A minibinder against a Sordariomycetes oxidoreductase

The starting design was a minibinder of 65 residues that lay against an oxidoreductase from Sordariomycetes, holding on mainly with a strand and a helix. Every structure and outcome here was computed, so the effects on binding, however plausible, are predictions and not measurements.

The target sequence: MGAQSRKKTVLITGCSPGSIGEALVKEFLLHGDFAVFATSLPGEELPELEKLDVNCFQVDVTSTESVKTLKDHLAQHLGDDLDVLINCAGMNYVMPALDVDVDELKRIFDVNLFGVVRMTQAFSSSLINRKGVIVNVGSLAAYAPYVFGSSYNASKAALLAYGNTLRIELSPWR

The starting binder: MVIIDIDDDDDDNDPVINVLIDDDDDDDDDDDEKKKAAVKAIVQVISRAEGGSSIKYLVIRITSS

Backbone model:
């Protein structure tokens, strides 16, 4: 085995066509030092990324079983090693605060916060093995009260709080 | 504006990077430029970081002009 400059592995959720996740995949490829693993919703194809020979997978971040299945599929490519996890999957819900449907509020949290928790927990050992990094794609909505965004704003504030606490908890083991 | 929150007190590793994207408008033209700026900033931070970058905040203002 010769010495080599191994590429960092990057797993990105939420790479639907037109998304920030898709743009991230393309930019990492242009950089050239990354092996990129893109995910989208079950049943959603990624034709542009497939043309670029990107490893494309499907995951529903609201489903613990789907996340476990993703981990198992990726093990063939990664073993138990991951350098970068980018939690970019997210959804919006525009509604005046007094009119929000609590079930839709639960759903946005299930994607924007709990989905990040599921992904982080599933890949935590892989990231620790590589002293890797987790990137949470949040929003200034965590601080700025964008009108009609109370559910989204709350979910992004919760994501920020989770990420900041996780940062502290992971620091001693790195 | 893109804020990339990195704890500068770490020795070599920041295990979590929070990216705060300014998505305060619905103008479709601005959305593409904001996406491009945020994407470039994220990749630059990750490519330069040794997993514990000393950069505490990176504020990138996204303009539509």
């Amino acid at each position: 085995m010769g010495a080599q400059s191994r590429k960092k592995t990057v797993l990105i959720t939420g790479c639907s066509p037109g998304s920030i996740g898709e743009a991230l995949v393309k930019e990492f490829l242009l950089h050239g030092d990354f092996a990129v693993f893109a995910t989208s919703l079950p049943g959603e194809e990624l034709p542009e990324l497939e043309k670029l020979d990107v490893n494309c997978f499907q995951v529903d971040v609201t489903s613990t079983e789907s996340v476990k299945t993703l981990k198992d599929h990726l093990a063939q490519h990664l073993g138990d090693d991951l350098d970068v996890l980018i939690n970019c999957a997210g959804m919006n819900y525009v509604m005046p605060a007094l009119d929000v449907d609590v079930d839709e509020l639960k759903r946005i949290f299930d994607v924007n916060l709990f989905g990040v928790v599921r992904m982080t927990q599933a890949f935590s050992s892989s990231l620790i093995n590589r002293k890797g990094v987790i990137v949470n794609v949040g929003s200034l909505a965590a601080y700025a009260p964008y009108v009609f965004g109370s559910s989204y704003n709350a979910s992004k504030a919760a994501l920020l709080a989770y990420g900041n606490t996780l940062r502290i908890e992971l620091s001693p083991w790195r | 504006m893109v804020i990339i929150d990195i704890d500068d007190d770490d020795d070599d590793n920041d295990p979590v990077i929070n990216v705060l994207i300014d998505d305060d408008d619905d103008d479709d033209d601005d959305d593409d430029e904001k996406k491009k700026a945020a994407v470039k900033a994220i990749v630059q931070v990750i490519s330069r970081a040794e997993g514990g970058s000393s950069i505490k905040y990176l504020v990138i203002r996204i303009t539509s002009s």

The binder's second strand, Val16 to Ile21, ran along target residues Ile134 to Leu140, joined to them by backbone hydrogen bonds. Its helix rested on a largely hydrophobic target surface that included Ile20, Leu24, Phe28 and Phe34, while a binder loop reached the target's Arg167 and Arg174. All substitutions were in the binder, and each candidate was built on the best design so far.

We began with Val39→Ala, in the binder's helix, where valine touched the target's Ala23, Leu24 and Glu27. The verdict was a probable improvement in binding. Alanine reached the same residues, so the contacts did not explain the gain, though a smaller side chain that favors helices may have sat more comfortably there. It was carried forward.

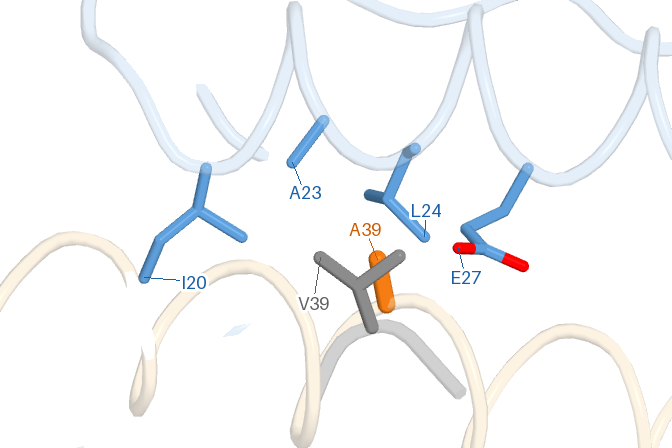
Val39→Ala beside target Ile20, Ala23, Leu24 and Glu27, with the old side chain gray, the new one orange and target residues blue. Each close-up shows one of several predicted models, with close polar atoms joined by dashes; the discussion ignores those that don't recur across predictions.

Ser47→Ile, two turns along the helix, replaced a serine lying against the target's His31 and Phe34. Compared with the best design so far, it was predicted to enhance affinity. Isoleucine met the same rings, presumably offering them more nonpolar surface than a small hydroxyl side chain could. It was kept.

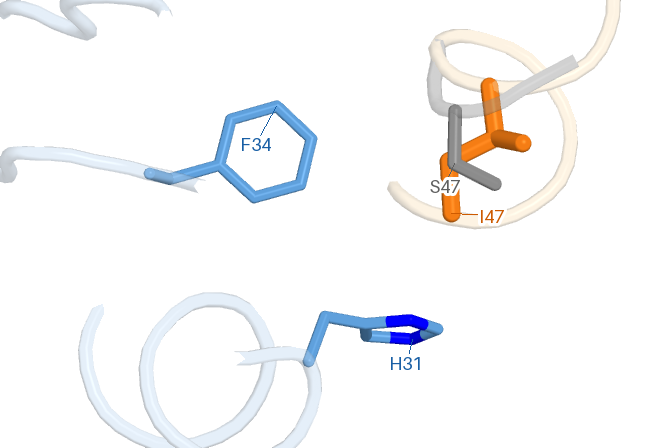
Ser47→Ile with target His31 and Phe34.

Next came Tyr57→Gln + Ile62→Pro + Thr63→Val. The tyrosine, in the binder's third strand, packed against target Leu160 and hydrogen-bonded to Asn164; the other two, in the tail, had no lasting contact. Predicted affinity went up. Glutamine only grazed the target's Tyr143 and Leu160, and the tail stayed clear, while binder Leu20 regained contact with Tyr143. Removing a bulky ring may have let the neighboring strand settle, but no single substitution could be credited. All three were retained.

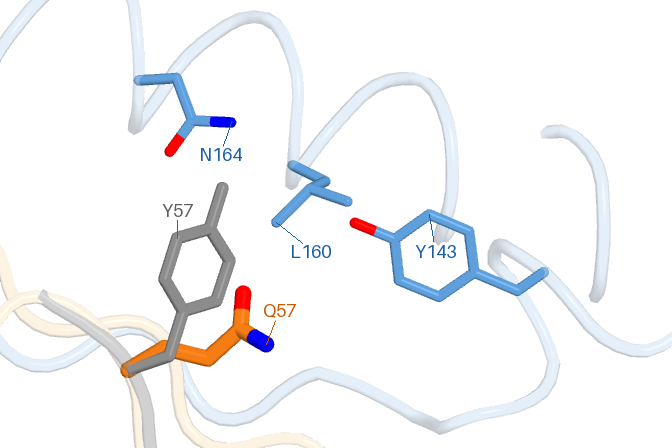
Tyr57→Gln with target Tyr143, Leu160 and Asn164.

In Asp22→Leu + Val43→Ala + Ile46→Leu, the loop aspartate had touched target Leu140. On the helix, the valine had covered the target's Glu27, Phe28 and His31, and the isoleucine its Phe28, Val84, Ile86 and Val135. This was a large predicted loss for binding. Leu22 still met Leu140, but Ala43 kept only Phe28, and Leu46 only Phe28 and Val135. Thinner packing beneath the helix was a plausible cause, and the candidate was dropped.

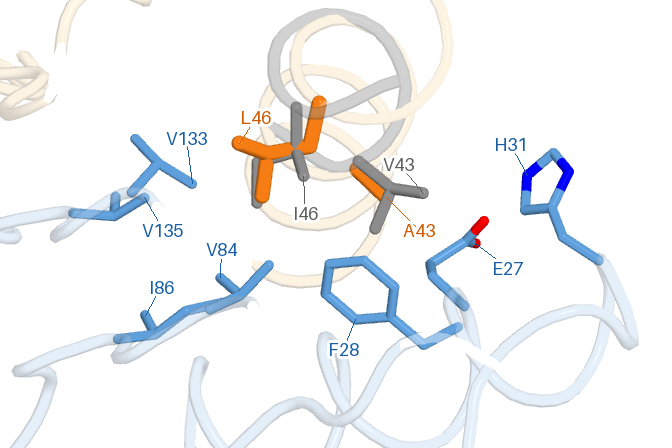
Ile46→Leu and Val43→Ala with target Glu27, Phe28, His31, Val84, Ile86 and Val135.

Asp14→Trp + Ile21→Phe + Ala39→Val changed a loop residue against target Arg167, a strand residue whose backbone bonded to Ser139 and Leu140, and the helix alanine over Ala23 and Leu24. The result was a probable impairment. Tryptophan spread across the target from Ile128 and Lys131 to Trp173 and Arg174, phenylalanine added Ile20 and Val137, and valine reached Glu27. Yet binder Pro15 lost its packing on Arg167 and Leu170. The added bulk may have displaced a good fit, and the return to valine undid an earlier gain. None was kept.

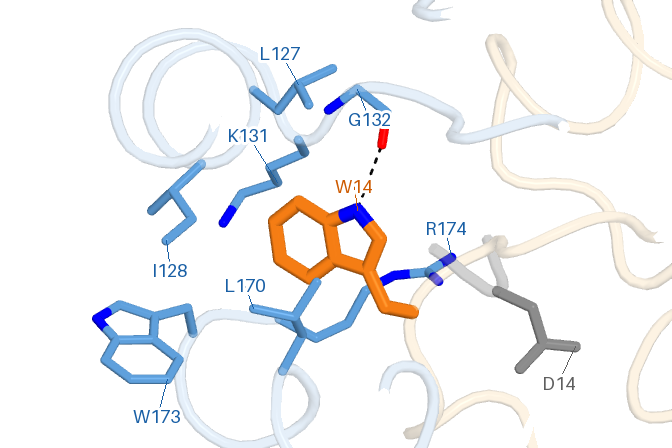
Asp14→Trp with target Ile128, Lys131, Gly132, Leu170, Trp173 and Arg174.

Asp24→Ser altered a binder loop residue that by then had no stable contact with the target. It was predicted to leave affinity about where it was. Serine touched the target's Tyr146, apparently too peripheral a contact to matter, and the best design so far stood.

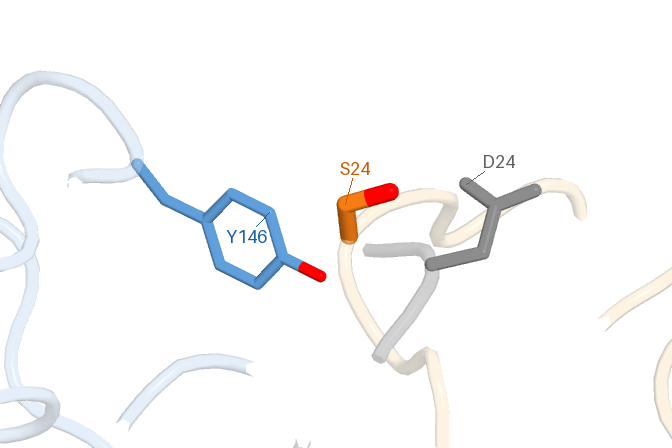
Asp24→Ser with target Tyr146.

The same substitution returned in Asp24→Ser + Ala38→Ile + Glu50→Leu. On the helix, the alanine made no regular contact and the glutamate lay against target Lys8. Predicted affinity rose. Ser24 again met Tyr146, Ile38 reached the target's Ile20, and Leu50 settled on Phe34 and Val84. Since the serine had been neutral alone, the gain probably came from one or both helix substitutions, which extended the hydrophobic face. All three went forward.

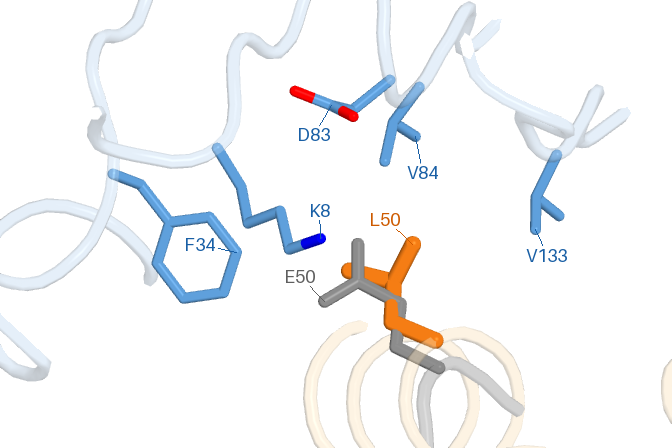
Glu50→Leu with target Lys8, Phe34, Asp83, Val84 and Val133.

Asp32→Glu + Ile46→Thr + Ala49→Ser stayed within the helix. The aspartate was clear of the target, the isoleucine sat among Phe28, Val84, Ile86 and Val135, and the alanine brushed Val133. The combination was predicted to be binding-neutral. Glu32 stayed clear, Thr46 kept Phe28 and Val84, and both Ser49 and binder Leu50 packed against Val133. Threonine branches near the backbone as isoleucine does, which may have made it tolerable, or the new packing may have compensated. The set was not adopted.

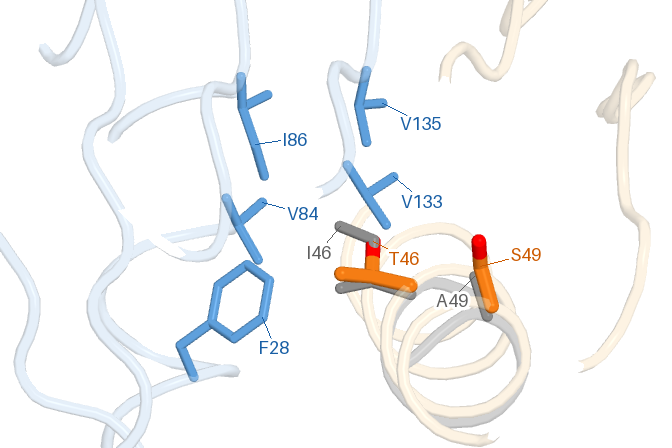
Ile46→Thr and Ala49→Ser with target Phe28, Val84, Ile86, Val133 and Val135.

Then came Val19→Ile + Ile21→Ala + Lys35→Asn. The two strand residues bonded through their backbones to the target's Asn136 to Leu140, and the helix lysine bonded to the backbone of Gly18 and touched Ile20. Binding was probably impaired. Those hydrogen bonds survived, and Ile19 added packing on Val135 and Val137, but binder Leu20 and Val59 both lost their packing on target Leu140. Alanine is a poorer strand former than isoleucine and may have loosened this region, though its effect was not isolated. The candidate was set aside.

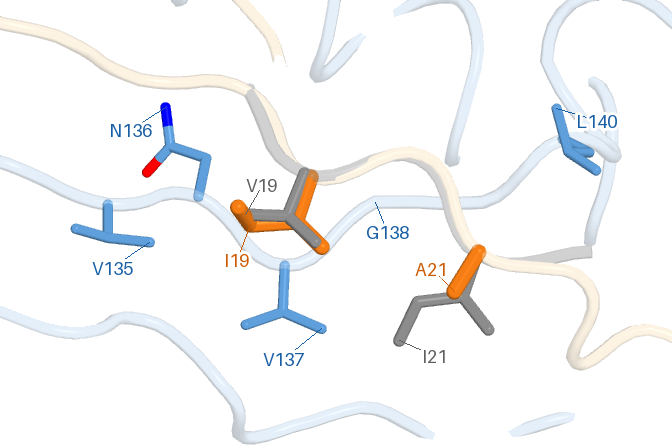
Val19→Ile and Ile21→Ala with target Val135, Asn136, Val137, Gly138 and Leu140.

In Ile4→Ala + Lys40→Glu + Ala49→Ser, the isoleucine, in the first strand, had no persistent contact; on the helix, the lysine lay against target Glu27 and the alanine skimmed Val133. The trio was predicted to enhance affinity. Ala4 stayed off the target, Ser49 still only skimmed Val133, and Glu40 put a negative charge beside Glu27, which would ordinarily be unfavorable. Binder Ile21 did gain a backbone bond to target Gly138, but the substituted side chains offered no clear explanation. All three were carried forward.

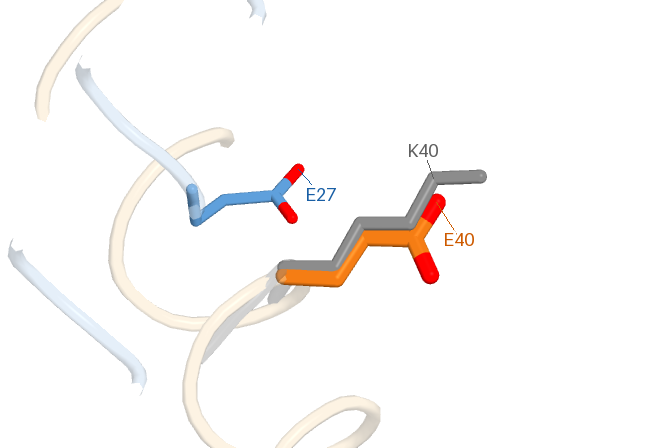
Lys40→Glu with target Glu27.

Ile6→Val trimmed another first-strand residue that stood away from the target. Predicted affinity stayed about the same. Valine made no stable contact either and, as a similar strand-favoring residue, probably changed little. It was not taken up.

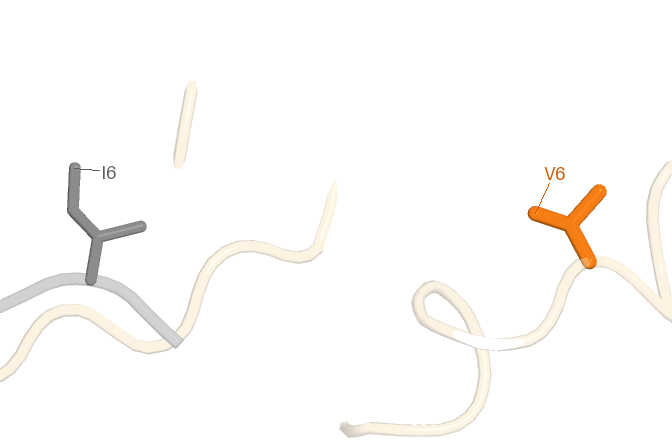
Ile6→Val, with the old binder laid onto the new pose and no target residue near enough to draw.

Asn13→Ser + Asp14→Ser + Val19→Lys involved the loop residues that met target Arg174 and Arg167, and the strand valine paired with Asn136 and Gly138. This was a heavy predicted loss for binding. The binder shifted, none of the new residues held a contact, and binder Pro15 lost its backbone bond to target Ile134. A charged lysine may have been unwelcome near the nonpolar Val135 and Val137, although the loop changes could also have contributed. The candidate was discarded.

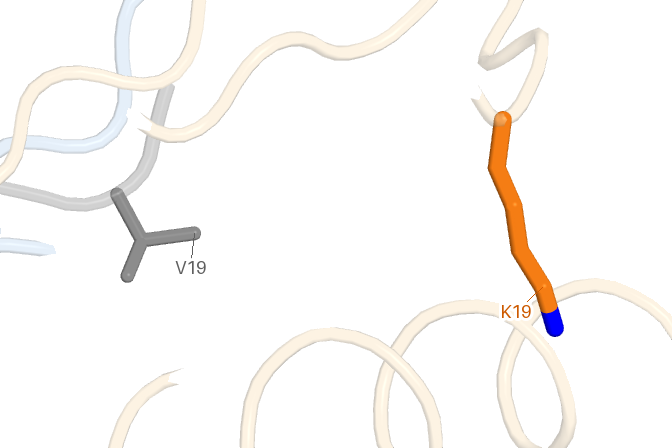
Val19→Lys, with the old binder laid onto the new pose and no target residue near enough to draw.

With Asn18→Trp + Ser24→Phe + Lys35→Tyr, aromatic rings replaced a strand asparagine that touched target Leu160 and bonded to Asn164, a loop serine grazing Tyr146, and the helix lysine at Gly18. The outcome was a probable severe impairment. Trp18 kept the bond and added the target's Asn136, Leu159 and Gly163; Phe24 lay on Tyr146; and Tyr35 covered Gly18 to Ile20 without lysine's hydrogen bond. Binder Leu20, meanwhile, lost Ser139 and Leu140, suggesting that the extra bulk disturbed the strand's seating. None went forward.

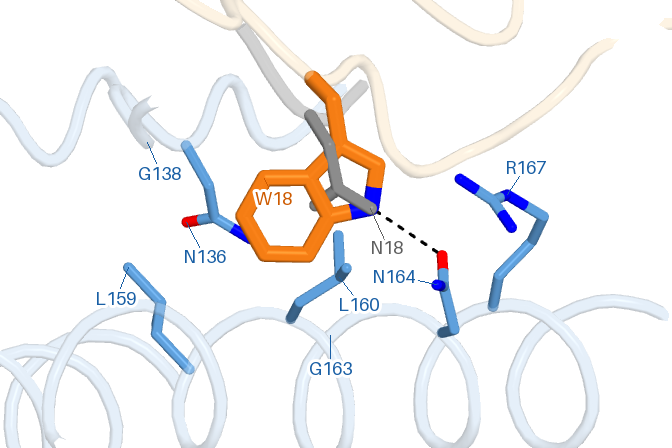
Asn18→Trp with target Asn136, Leu159, Leu160, Gly163 and Asn164.

Asn18→Asp + Ala39→Val + Leu50→Ser changed that same asparagine, together with the helix alanine over target Ala23 and Leu24 and the leucine on Lys8, Phe34 and Val84. It was predicted to reduce affinity sharply. Asp18 traded the bond to Asn164 for a salt bridge with Arg167, Val39 again reached Glu27, and Ser50 barely reached Lys8. Lost hydrophobic packing, the returning valine and a charge in the paired strand could each have cost something. The set was rejected.

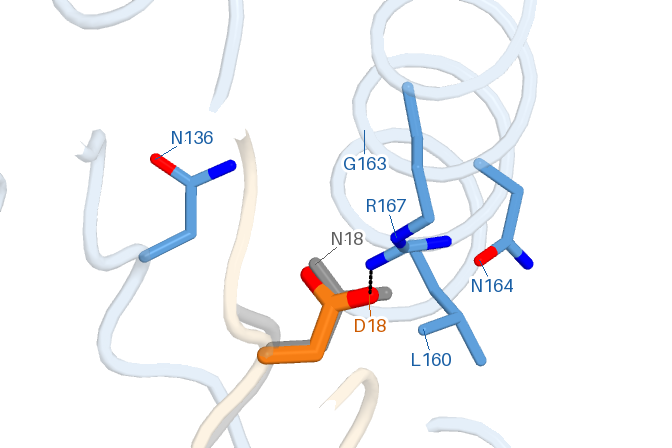
Asn18→Asp with target Asn136, Leu160, Gly163, Asn164 and Arg167.

Asn13→Thr replaced the loop residue that hydrogen-bonded to target Arg174 through both backbone and side chain. Predicted affinity was essentially unchanged. Threonine made the same kinds of bond, so either small polar residue seemed adequate. Asparagine stayed.

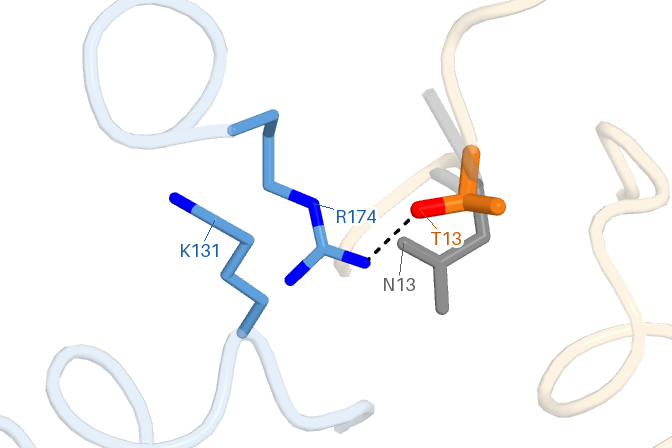
Asn13→Thr with target Lys131 and Arg174.

In Leu20→Tyr + Gln44→Phe + Val59→Glu, the second-strand leucine had packed against target Ser139, Leu140 and Tyr143, the helix glutamine had brushed His31, and the third-strand valine had rested on Leu140. This was a large predicted loss for binding. Tyr20 kept leucine's partners and added Leu160, but Phe44 and Glu59 held no contact, and binder Ile21 lost its bond to target Ser139. Crowding by tyrosine, or swapping a nonpolar neighbor of Leu140 for a charge, may have been responsible. Nothing was retained.

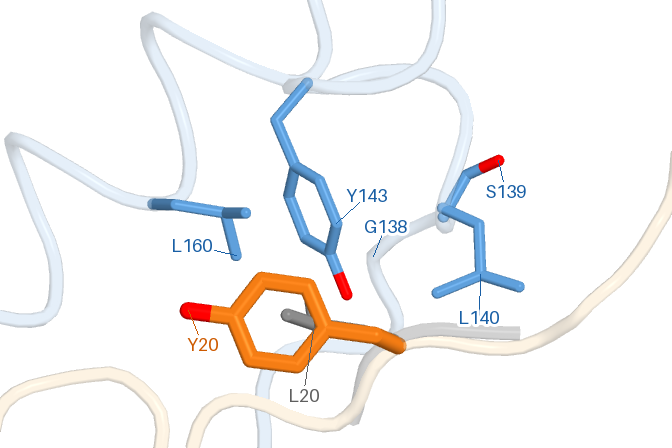
Leu20→Tyr with target Gly138, Ser139, Leu140, Tyr143 and Leu160.

Asp12→Leu changed a loop residue that only grazed target Arg174. For binding, it was a probable wash. Leucine grazed Arg174 too, suggesting that charge mattered little at this fringe, and it was not adopted.

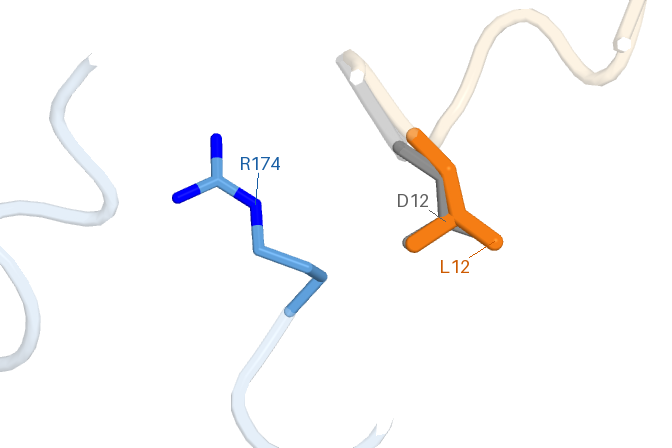
Asp12→Leu with target Arg174.

The best design overall was therefore the one completed by Ile4→Ala + Lys40→Glu + Ala49→Ser. It also carried Ser24, Ile38, Ala39, Ile47, Leu50, Gln57, Pro62 and Val63. It was predicted to bind far better than the starting design, with a confidently modelled interface.

Its sequence: MVIADIDDDDDDNDPVINVLIDDSDDDDDDDDEKKKAIAEAIVQVIIRSLGGSSIKQLVIRPVSS

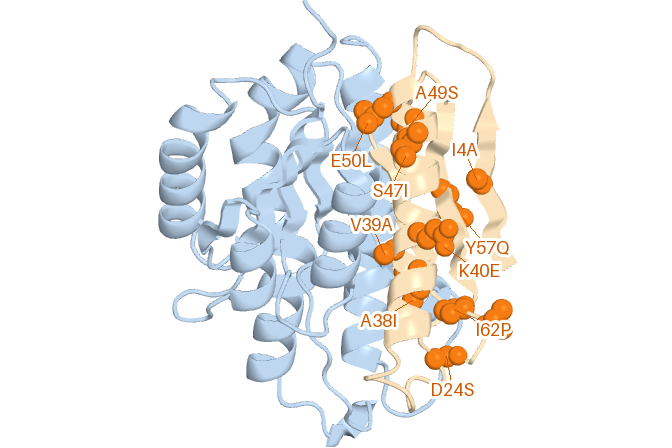
The whole final complex, with the target pale blue, the binder pale orange and the side chains that differ from the start as orange spheres.

So what did this target want? The predictions favored a binder whose Pro15 to Ile21 stayed paired, backbone to backbone, with target Ile134 to Leu140. That stretch did best with moderate, uncharged side chains: Asn18 toward the target's Asn164, branched Val19 and Ile21, and Leu20 joining Val59 against Leu140. At the edges, a small polar residue at binder position 13 served for target Arg174, and binder Asp23 bonded to Ser139 and Tyr152.

On the helix, the predictions favored a small alanine at position 39 within a nonpolar face of Ile38, Ile42, Val43, Ile46, Ile47 and Leu50, covering the target's Ile20, Leu24, Phe28, Phe34 and Val84. Alanine at 39 and isoleucine at 47 had the clearest support, each having been tested alone. The warnings all came from combined substitutions and were less certain: avoid large aromatics or new charges in the paired strand, and avoid stripping nonpolar packing from positions 43, 50 and 59. Reaching more target residues brought no predicted benefit when existing contacts gave way.